# An antibody Fv against the chaperone NapD

NapD is a small bacterial chaperone that assists the maturation of periplasmic nitrate reductase. The site examined here spans a helix, the loop leading into it and a neighbouring strand.

Target sequence: MSAQVIQAEQVQEPPLNILGLVVRCVPDQIGPVRQSICALRGAEIHAEDPAGKLVVTLEQLPGEPPIKAIDQIERISGVVSTSLVYHFCDA

Starting antibody Fv: VH: DVQLQESGPSLVKPSQTLSLTCSVTGDSIRRQLWSWIRKFPGNRLEYMGYVFDKELKYYNPSLKSRISITRDTSKNQYYLDLNSVTTEDTATYYCANYRLEYWGQGTLVTVSA VL: DIVLTQSPATLSVTPGNSVSLSCRASQSVDDYLHWYQQKSHESPRLLIKFASTRMSGIPSRFSGSGSGTDFTLSINSVETEDFGMYFCQQSDDDPSTFGGGTKLEIK

The two are predicted to dock like this:
Amino acid sequence: MSAQVIQAEQVQEPPLNILGLVVRCVPDQIGPVRQSICALRGAEIHAEDPAGKLVVTLEQLPGEPPIKAIDQIERISGVVSTSLVYHFCDA
Amino acid sequence: DVQLQESGPSLVKPSQTLSLTCSVTGDSIRRQLWSWIRKFPGNRLEYMGYVFDKELKYYNPSLKSRISITRDTSKNQYYLDLNSVTTEDTATYYCANYRLEYWGQGTLVTVSA
Amino acid sequence: DIVLTQSPATLSVTPGNSVSLSCRASQSVDDYLHWYQQKSHESPRLLIKFASTRMSGIPSRFSGSGSGTDFTLSINSVETEDFGMYFCQQSDDDPSTFGGGTKLEIK
Repeated sequence: MSAQVIQAEQVQEPPLNILGLVVRCVPDQIGPVRQSICALRGAEIHAEDPAGKLVVTLEQLPGEPPIKAIDQIERISGVVSTSLVYHFCDA
Repeated sequence: DVQLQESGPSLVKPSQTLSLTCSVTGDSIRRQLWSWIRKFPGNRLEYMGYVFDKELKYYNPSLKSRISITRDTSKNQYYLDLNSVTTEDTATYYCANYRLEYWGQGTLVTVSA
Repeated sequence: DIVLTQSPATLSVTPGNSVSLSCRASQSVDDYLHWYQQKSHESPRLLIKFASTRMSGIPSRFSGSGSGTDFTLSINSVETEDFGMYFCQQSDDDPSTFGGGTKLEIK
């Protein structure tokens, strides 16, 4: 009967867009950088290494362009660069 | 090292389409967002837009109905098309990555009858 | 659009002296303010990102400060290779916009 209730809530949200990033930071700052990334809505860390490389996904949030989420990571103290490595759109 | 170079015509007539190519070496264009910027006479800079793919791109609203930015990953190039140009579009056009860290050398495009 | 007003328009300085360049935003841009140098017949070069973070390879005599609406680029002990145009750029609100520039020239 109400199996579609969950789908009705999900239908009201925009299509899911996910950006895959490689974030490079100063190695001795990886801890603070990790915590700052984890505090961002829609961001998840999937891998990291001691050289300061983090593999991150950013989920597109309602009302925010994906590019602003990238900028939020880029501004974190200790972040040297970000590389956009894929884009996934759940069509 | 990443290097960018603009190419295309230096003279375009009013009402035509201005078409430029940015050739990228030293990195794959599929790994970043790539931008076009122009500098008018008098040192005014304008951010025109960026592209990653068909679903992730941005055009300055001042240009939205006239601008298209596209890419060809097999050639490692991306493109600017600006339709219906006027003399007001005379500028030096630059390609750059999204964060404006790497810039091409710029190409002057004059729009004149 | 966010208007960035740079002052002064031209700044004449003797090499060895220090200068400060101003950029004022028409509304807060937090620290999404970046500084570029452009010499004659060259493309712009990013010096400072996010108000105060110096890019790799940029001499330590360049520094940036400020937040919100008022920003400063400082050049301590100006060298002859520093003369040229300086632009600020905001990336807080779309469209990104640039200031009108400050020309740094030899006195």

Every structure here is predicted, and every verdict on binding is computed from those structures rather than measured. Binder residues carry the prefix H: for the heavy chain or L: for the light chain, and target residues carry none. Numbering runs sequentially along each chain, not by an antibody scheme.

The target helix offers nonpolar I67 and I70 beside charged K68, D71, E74 and R75, while the strand presents L84 and H87. Initially, the heavy chain covers the strand and part of the helix, and the light chain meets the helix's charges. Each candidate is made from the running best and compared with it, beginning with the starting design.

## The strand's edge and the charged helix

If E is changed to N at position H:55, binding is predicted to be comparable. The glutamate only grazes H87, whereas the asparagine rests against C89. This peripheral exchange appears to matter little, and the starting design stays.

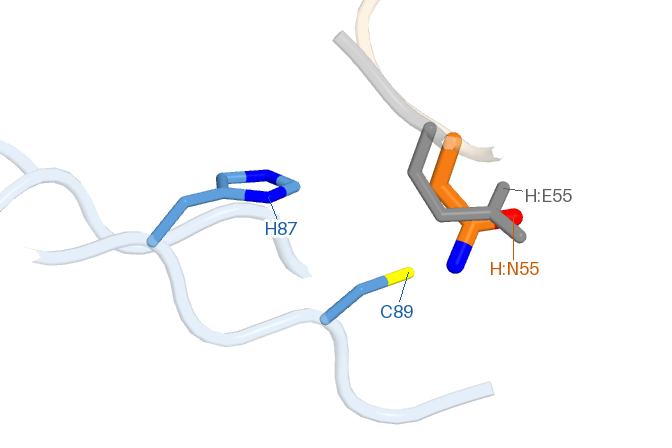
E to N at position H:55 is shown with target H87 and C89, with the old side chain gray, the new one orange and target residues blue, as in all close-ups. Here and below, any dashes link polar atoms that lie close in one sampled model; the discussion ignores those that don't recur across predictions.

Y to Q at position L:32 weakens predicted binding. The tyrosine lies against D71 and R75, but the glutamine candidate cannot be placed reliably. A flexible amide may be a poor substitute for a flat ring, and it is dropped.

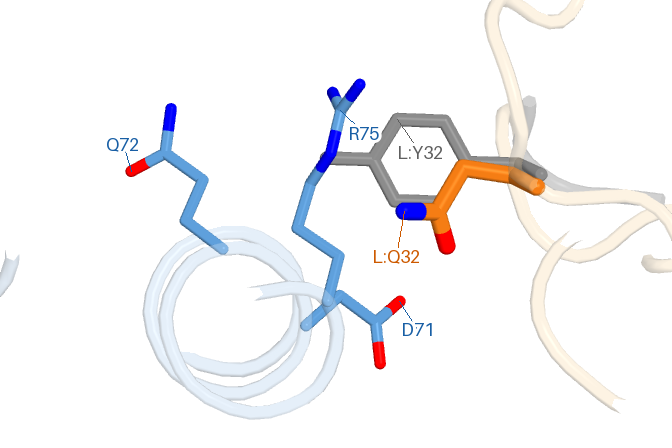
Y to Q at position L:32 is overlaid on the earlier pose, with target D71, Q72 and R75.

On this prediction, K to H at position L:49 would make binding about the same. This framework lysine forms a salt bridge with E74, while histidine finds no lasting contact, and H:Y98 loses its hydrogen bond to D71. Both interactions seem dispensable here, but the running best stands.

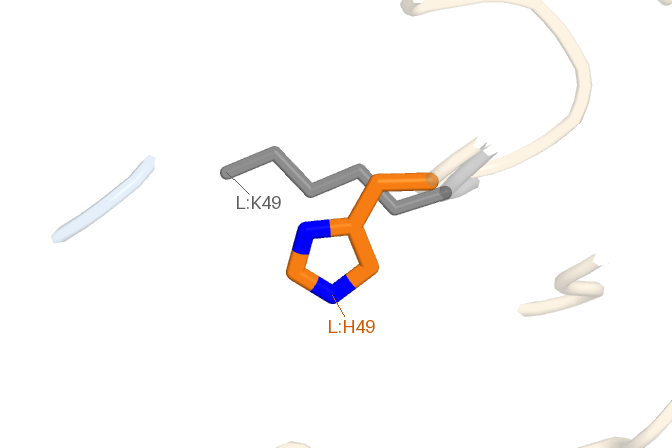
K to H at position L:49 is overlaid on the new pose, with no target residue near enough to draw.

If Y is changed to N at position L:32, binding is expected to be poorer. As with glutamine, the ring against D71 and R75 is removed and the pose becomes uncertain. The tyrosine stays, its broad surface apparently worth more than an amide.

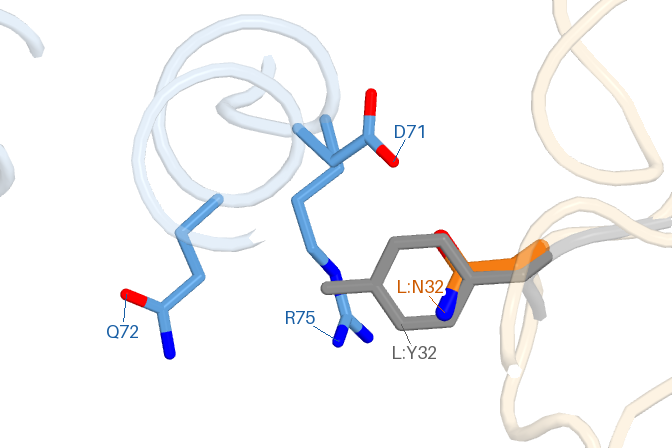
Y to N at position L:32 is overlaid on the earlier pose, with target D71, Q72 and R75.

R to Y at position H:99 leaves modelled binding essentially unchanged. Tyrosine keeps the arginine's packing against E74 but gives up the salt bridge to it and a hydrogen bond to T82. Packing may be enough here, though the mutation is not retained.

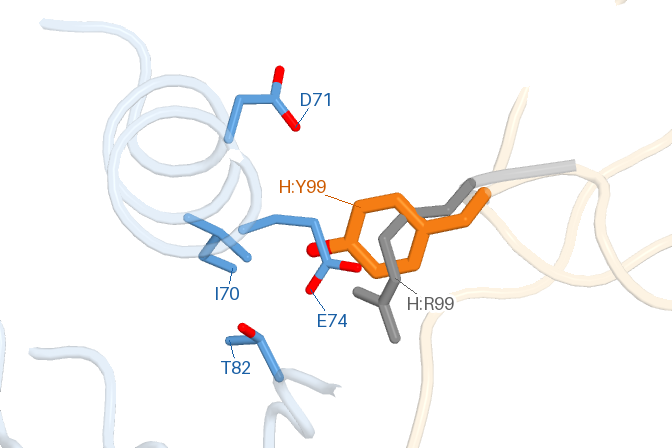
R to Y at position H:99 is shown with target I70, D71, E74 and T82.

## The strand around L84 and its surroundings

On this prediction, F to K at position H:52 together with F to Y at position L:50 would make binding weaker. The heavy-chain ring had covered L84 and H87, and the light-chain ring E74 and R75. With no dependable pose and two simultaneous mutations, the cause cannot be assigned, and the pair is discarded.

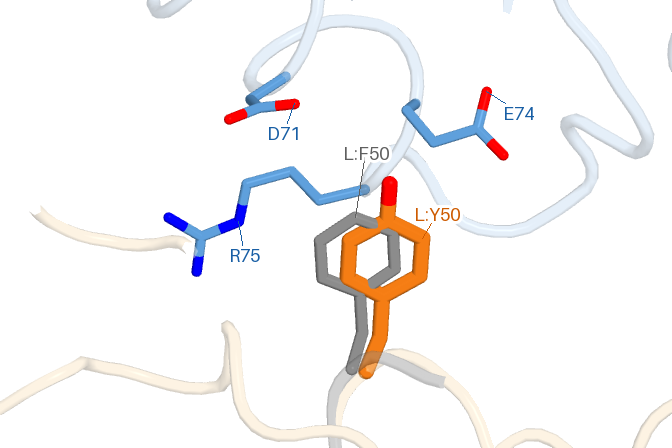
F to Y at position L:50 is overlaid on the earlier pose, with target D71, E74 and R75.

If F is changed to T at position H:52, binding is predicted to be far poorer. The pose is again uncertain, but this mutation stands alone. Small, partly polar threonine probably cannot replace a ring spanning L84 and H87, so the phenylalanine remains.

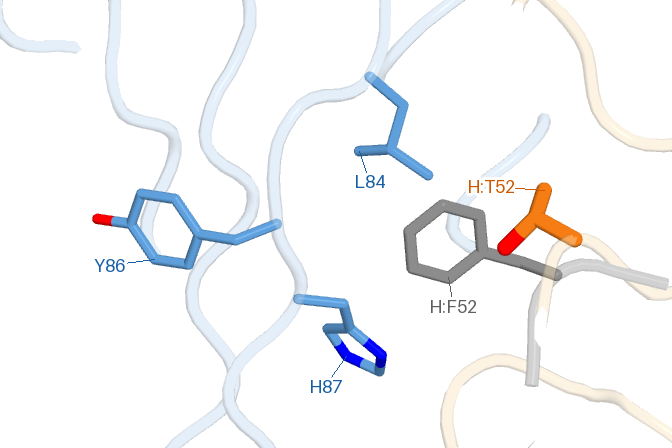
F to T at position H:52 is shown with target L84, Y86 and H87.

R to N at position H:31 with Q to S at position H:32 strengthens predicted binding. The asparagine preserves a backbone hydrogen bond with L84 while removing a positive charge near the target's R24. The serine, like the glutamine, only skims L84, and H:Y98 loses its hydrogen bond to D71. Relief of repulsion is a plausible cause, although neither mutation is tested alone. This candidate becomes the running best.

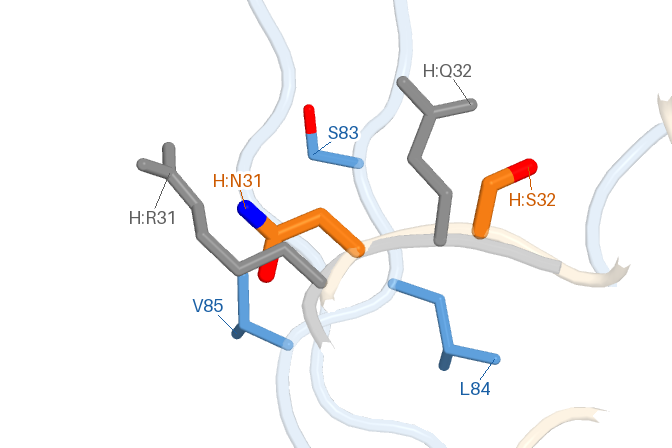
R to N at position H:31 and Q to S at position H:32 are shown with target S83, L84 and V85.

## The helix from K68 to R75

On this prediction, D to N at position L:31 would make little difference to binding. Its salt bridge with R75 becomes a hydrogen bond, and neighbouring L:D30 takes up the charge pairing, perhaps compensating. Other contacts come and go, and the running best is unchanged.

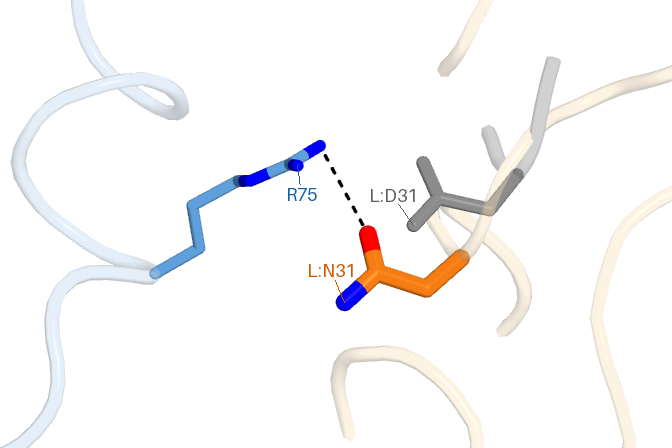
D to N at position L:31 is shown with target R75.

If Y to N at position L:32 is combined with D to S at position L:92, binding is expected to be poorer. The tyrosine, which in the running best leans on K68, gives way to an asparagine hydrogen-bonded to R75. The serine loses the aspartate's salt bridge with K68, and the pose shifts. A loosened hold on K68 may contribute, though the mutations' shares are unknown. Neither is kept.

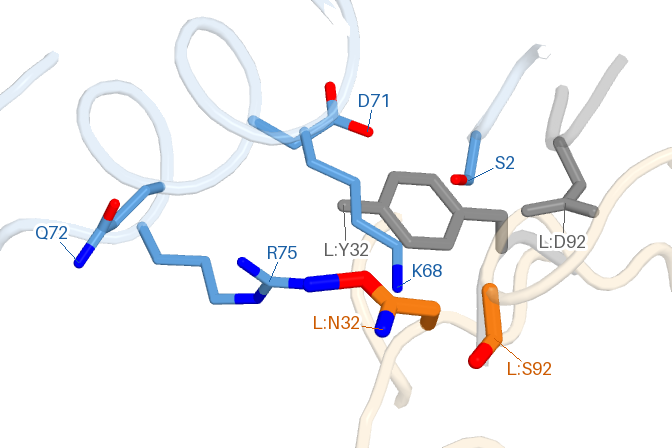
Y to N at position L:32 and D to S at position L:92 are shown with target K68, D71, Q72 and R75.

Y to W at position L:32 greatly strengthens predicted binding. Where tyrosine reaches K68, tryptophan lies across K68, D71, Q72 and R75. Long polar side chains have nonpolar stems, and the broad indole probably suits the surface they form together. H:N31 also gains a hydrogen bond to the L84 backbone and H:D53 one to H87, although H:R99 loses its salt bridge with E74. This is the new running best.

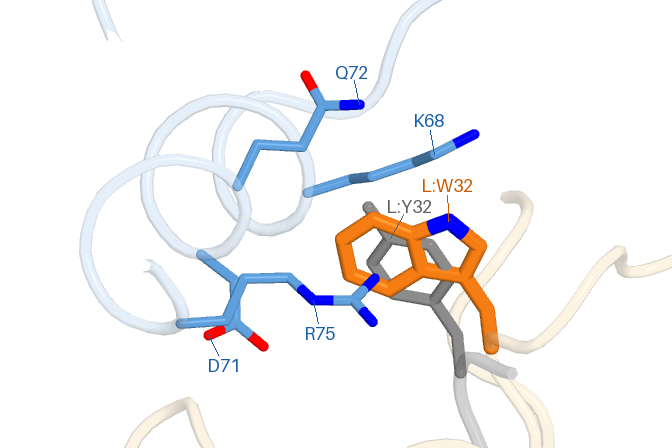
Y to W at position L:32 is shown with target K68, D71, Q72 and R75.

On this prediction, F to Y at position L:50, now made alone, would make binding stronger. Tyrosine keeps the ring against R75, extends the packing to D71 and hydrogen-bonds to that aspartate. This fuller fit may outweigh the lost hydrogen bond between H:Y98 and E74. The mutation is carried forward.

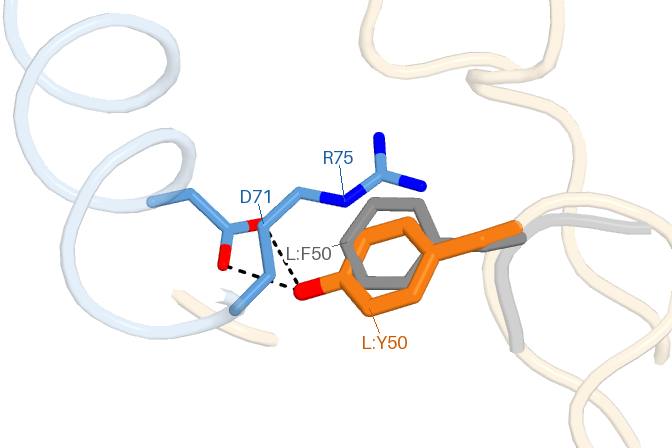
F to Y at position L:50 is shown with target D71 and R75.

If E to L at position H:55 accompanies Y to N at position L:50, binding is predicted to be poorer. H:55 stays at the fringe of H87, but the short asparagine loses D71 and scarcely reaches R75. H:D53 also loses its hydrogen bond to H87. The missing ring is the likelier cause, though it is not isolated, and the pair is set aside.

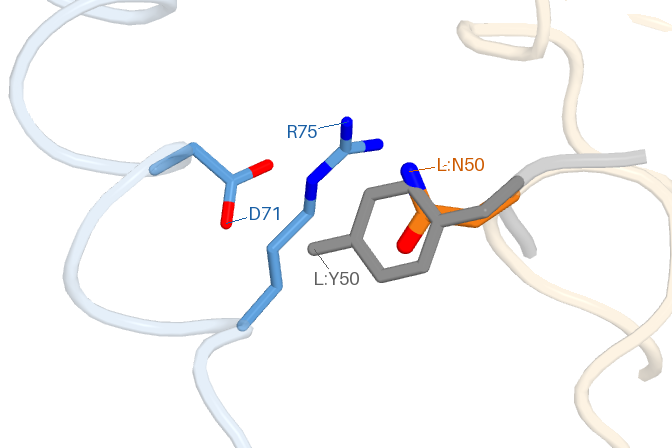
Y to N at position L:50 is shown with target D71 and R75.

W to F at position L:32 sharply weakens modelled binding. Phenylalanine retains only K68 from the tryptophan's footprint, and L:D92 loses a backbone hydrogen bond to that lysine. Aromatic character alone seems insufficient without the indole's reach, so tryptophan stays.

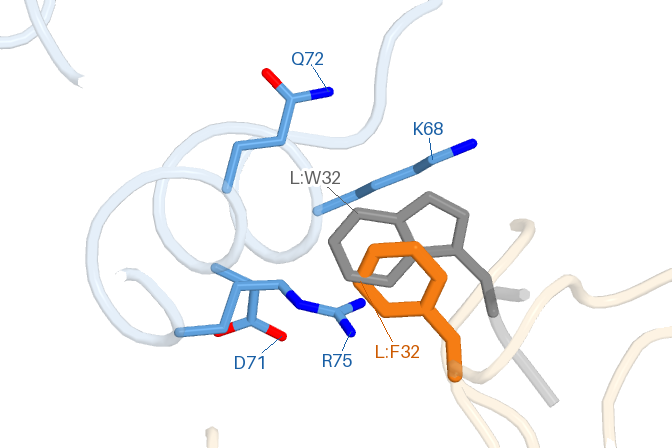
W to F at position L:32 is shown with target K68, D71, Q72 and R75.

On this prediction, D to W at position L:31 with W to M at position L:32 would make binding much weaker. The new tryptophan forfeits the salt bridge and hardly meets R75, while methionine rests only on D71. The pose shifts, and H:N31 loses contacts with S83 and L84. An indole one position over apparently cannot stand in, and the candidate is dropped.

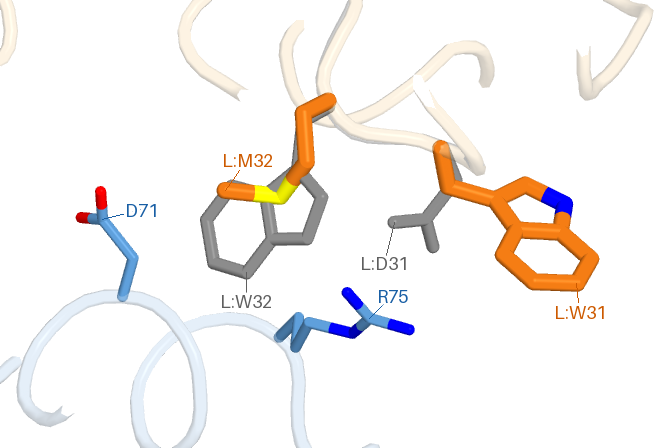
D to W at position L:31 and W to M at position L:32 are overlaid on the new pose, with target D71 and R75.

If E to G at position H:55 is paired with Y to F at position L:50, binding is expected to be comparable. Glycine remains marginal to H87, phenylalanine keeps R75 but loses D71, and H:F52 and H:D53 lose their contacts with H87. The contacts do not explain this tie, which cautions against treating the tyrosine hydroxyl as essential. The running best is retained.

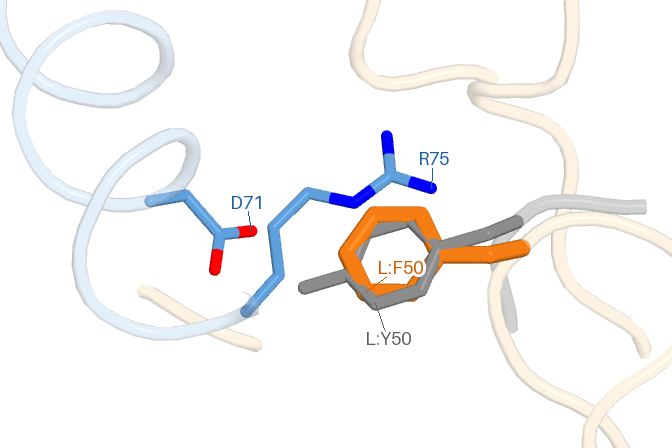
Y to F at position L:50 is shown with target D71 and R75.

## The patch between P66 and H87

L to V at position H:56 with W to M at position L:32 greatly weakens predicted binding. The leucine had spanned P66 and H87, and the tryptophan the helix face, but this candidate has no trustworthy pose. Losing the indole could suffice, so valine's own effect is unknown. Neither mutation is adopted.

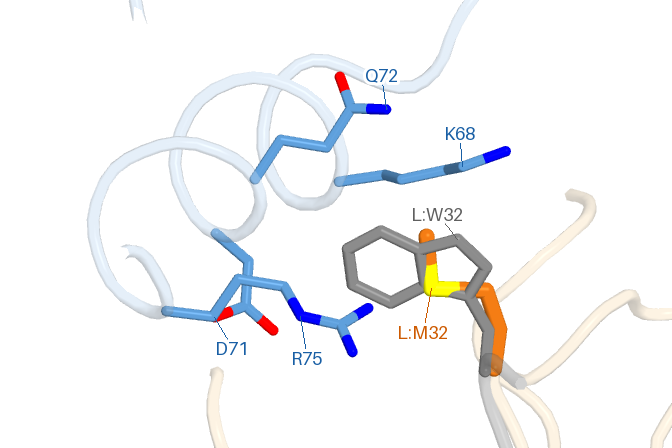
W to M at position L:32 is overlaid on the earlier pose, with target K68, D71, Q72 and R75.

On this prediction, L to N at position H:56 would make binding weaker. Asparagine still touches H87 and hydrogen-bonds to its side chain and backbone, but contact with P66 disappears, as does the bond from H:D53 to H87. The new hydrogen bonds apparently do not repay these losses, and leucine stays.

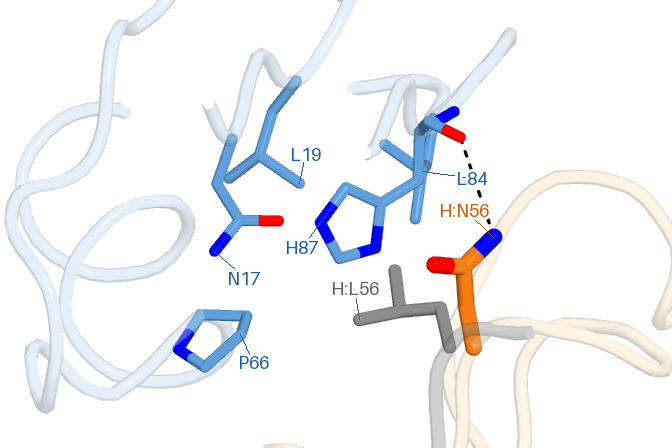
L to N at position H:56 is shown with target N17, L19, P66, L84 and H87.

## The interface as a whole

The best design overall carries R to N at position H:31, Q to S at position H:32, Y to W at position L:32 and F to Y at position L:50. It is predicted to bind far better than the starting design, and its interface is modelled with confidence.

Final sequence: VH: DVQLQESGPSLVKPSQTLSLTCSVTGDSIRNSLWSWIRKFPGNRLEYMGYVFDKELKYYNPSLKSRISITRDTSKNQYYLDLNSVTTEDTATYYCANYRLEYWGQGTLVTVSA VL: DIVLTQSPATLSVTPGNSVSLSCRASQSVDDWLHWYQQKSHESPRLLIKYASTRMSGIPSRFSGSGSGTDFTLSINSVETEDFGMYFCQQSDDDPSTFGGGTKLEIK

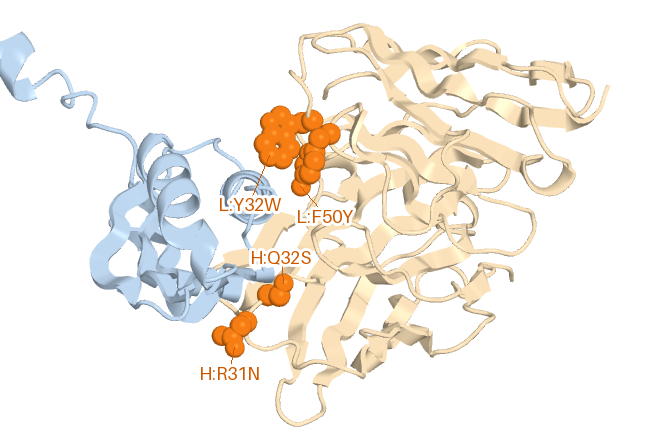
The final complex is shown with the target pale blue, the binder pale orange and side chains that differ from the start as orange spheres.

Along the helix, the predictions favor broad aromatic surfaces: above all tryptophan at L:32 across K68, D71, Q72 and R75, and a ring at L:50, preferably tyrosine. H:Y50 and H:Y98 cover I67, and acidic L:D92 and L:D31 pair with K68 and R75, though these tyrosines are never varied and L:D92 never alone.

Along the strand, they favor phenylalanine at H:52 over L84 and H87, leucine at H:56 between P66 and H87, and neutral H:N31 beside small H:S32, with the backbone bond to L84 intact. H:55, L:31, L:49 and H:99 each tolerate a substitution with little predicted effect. The changes to avoid are shrinking the side chain at L:32, replacing the main packing residues with small polar ones and, probably, placing a positive charge near R24.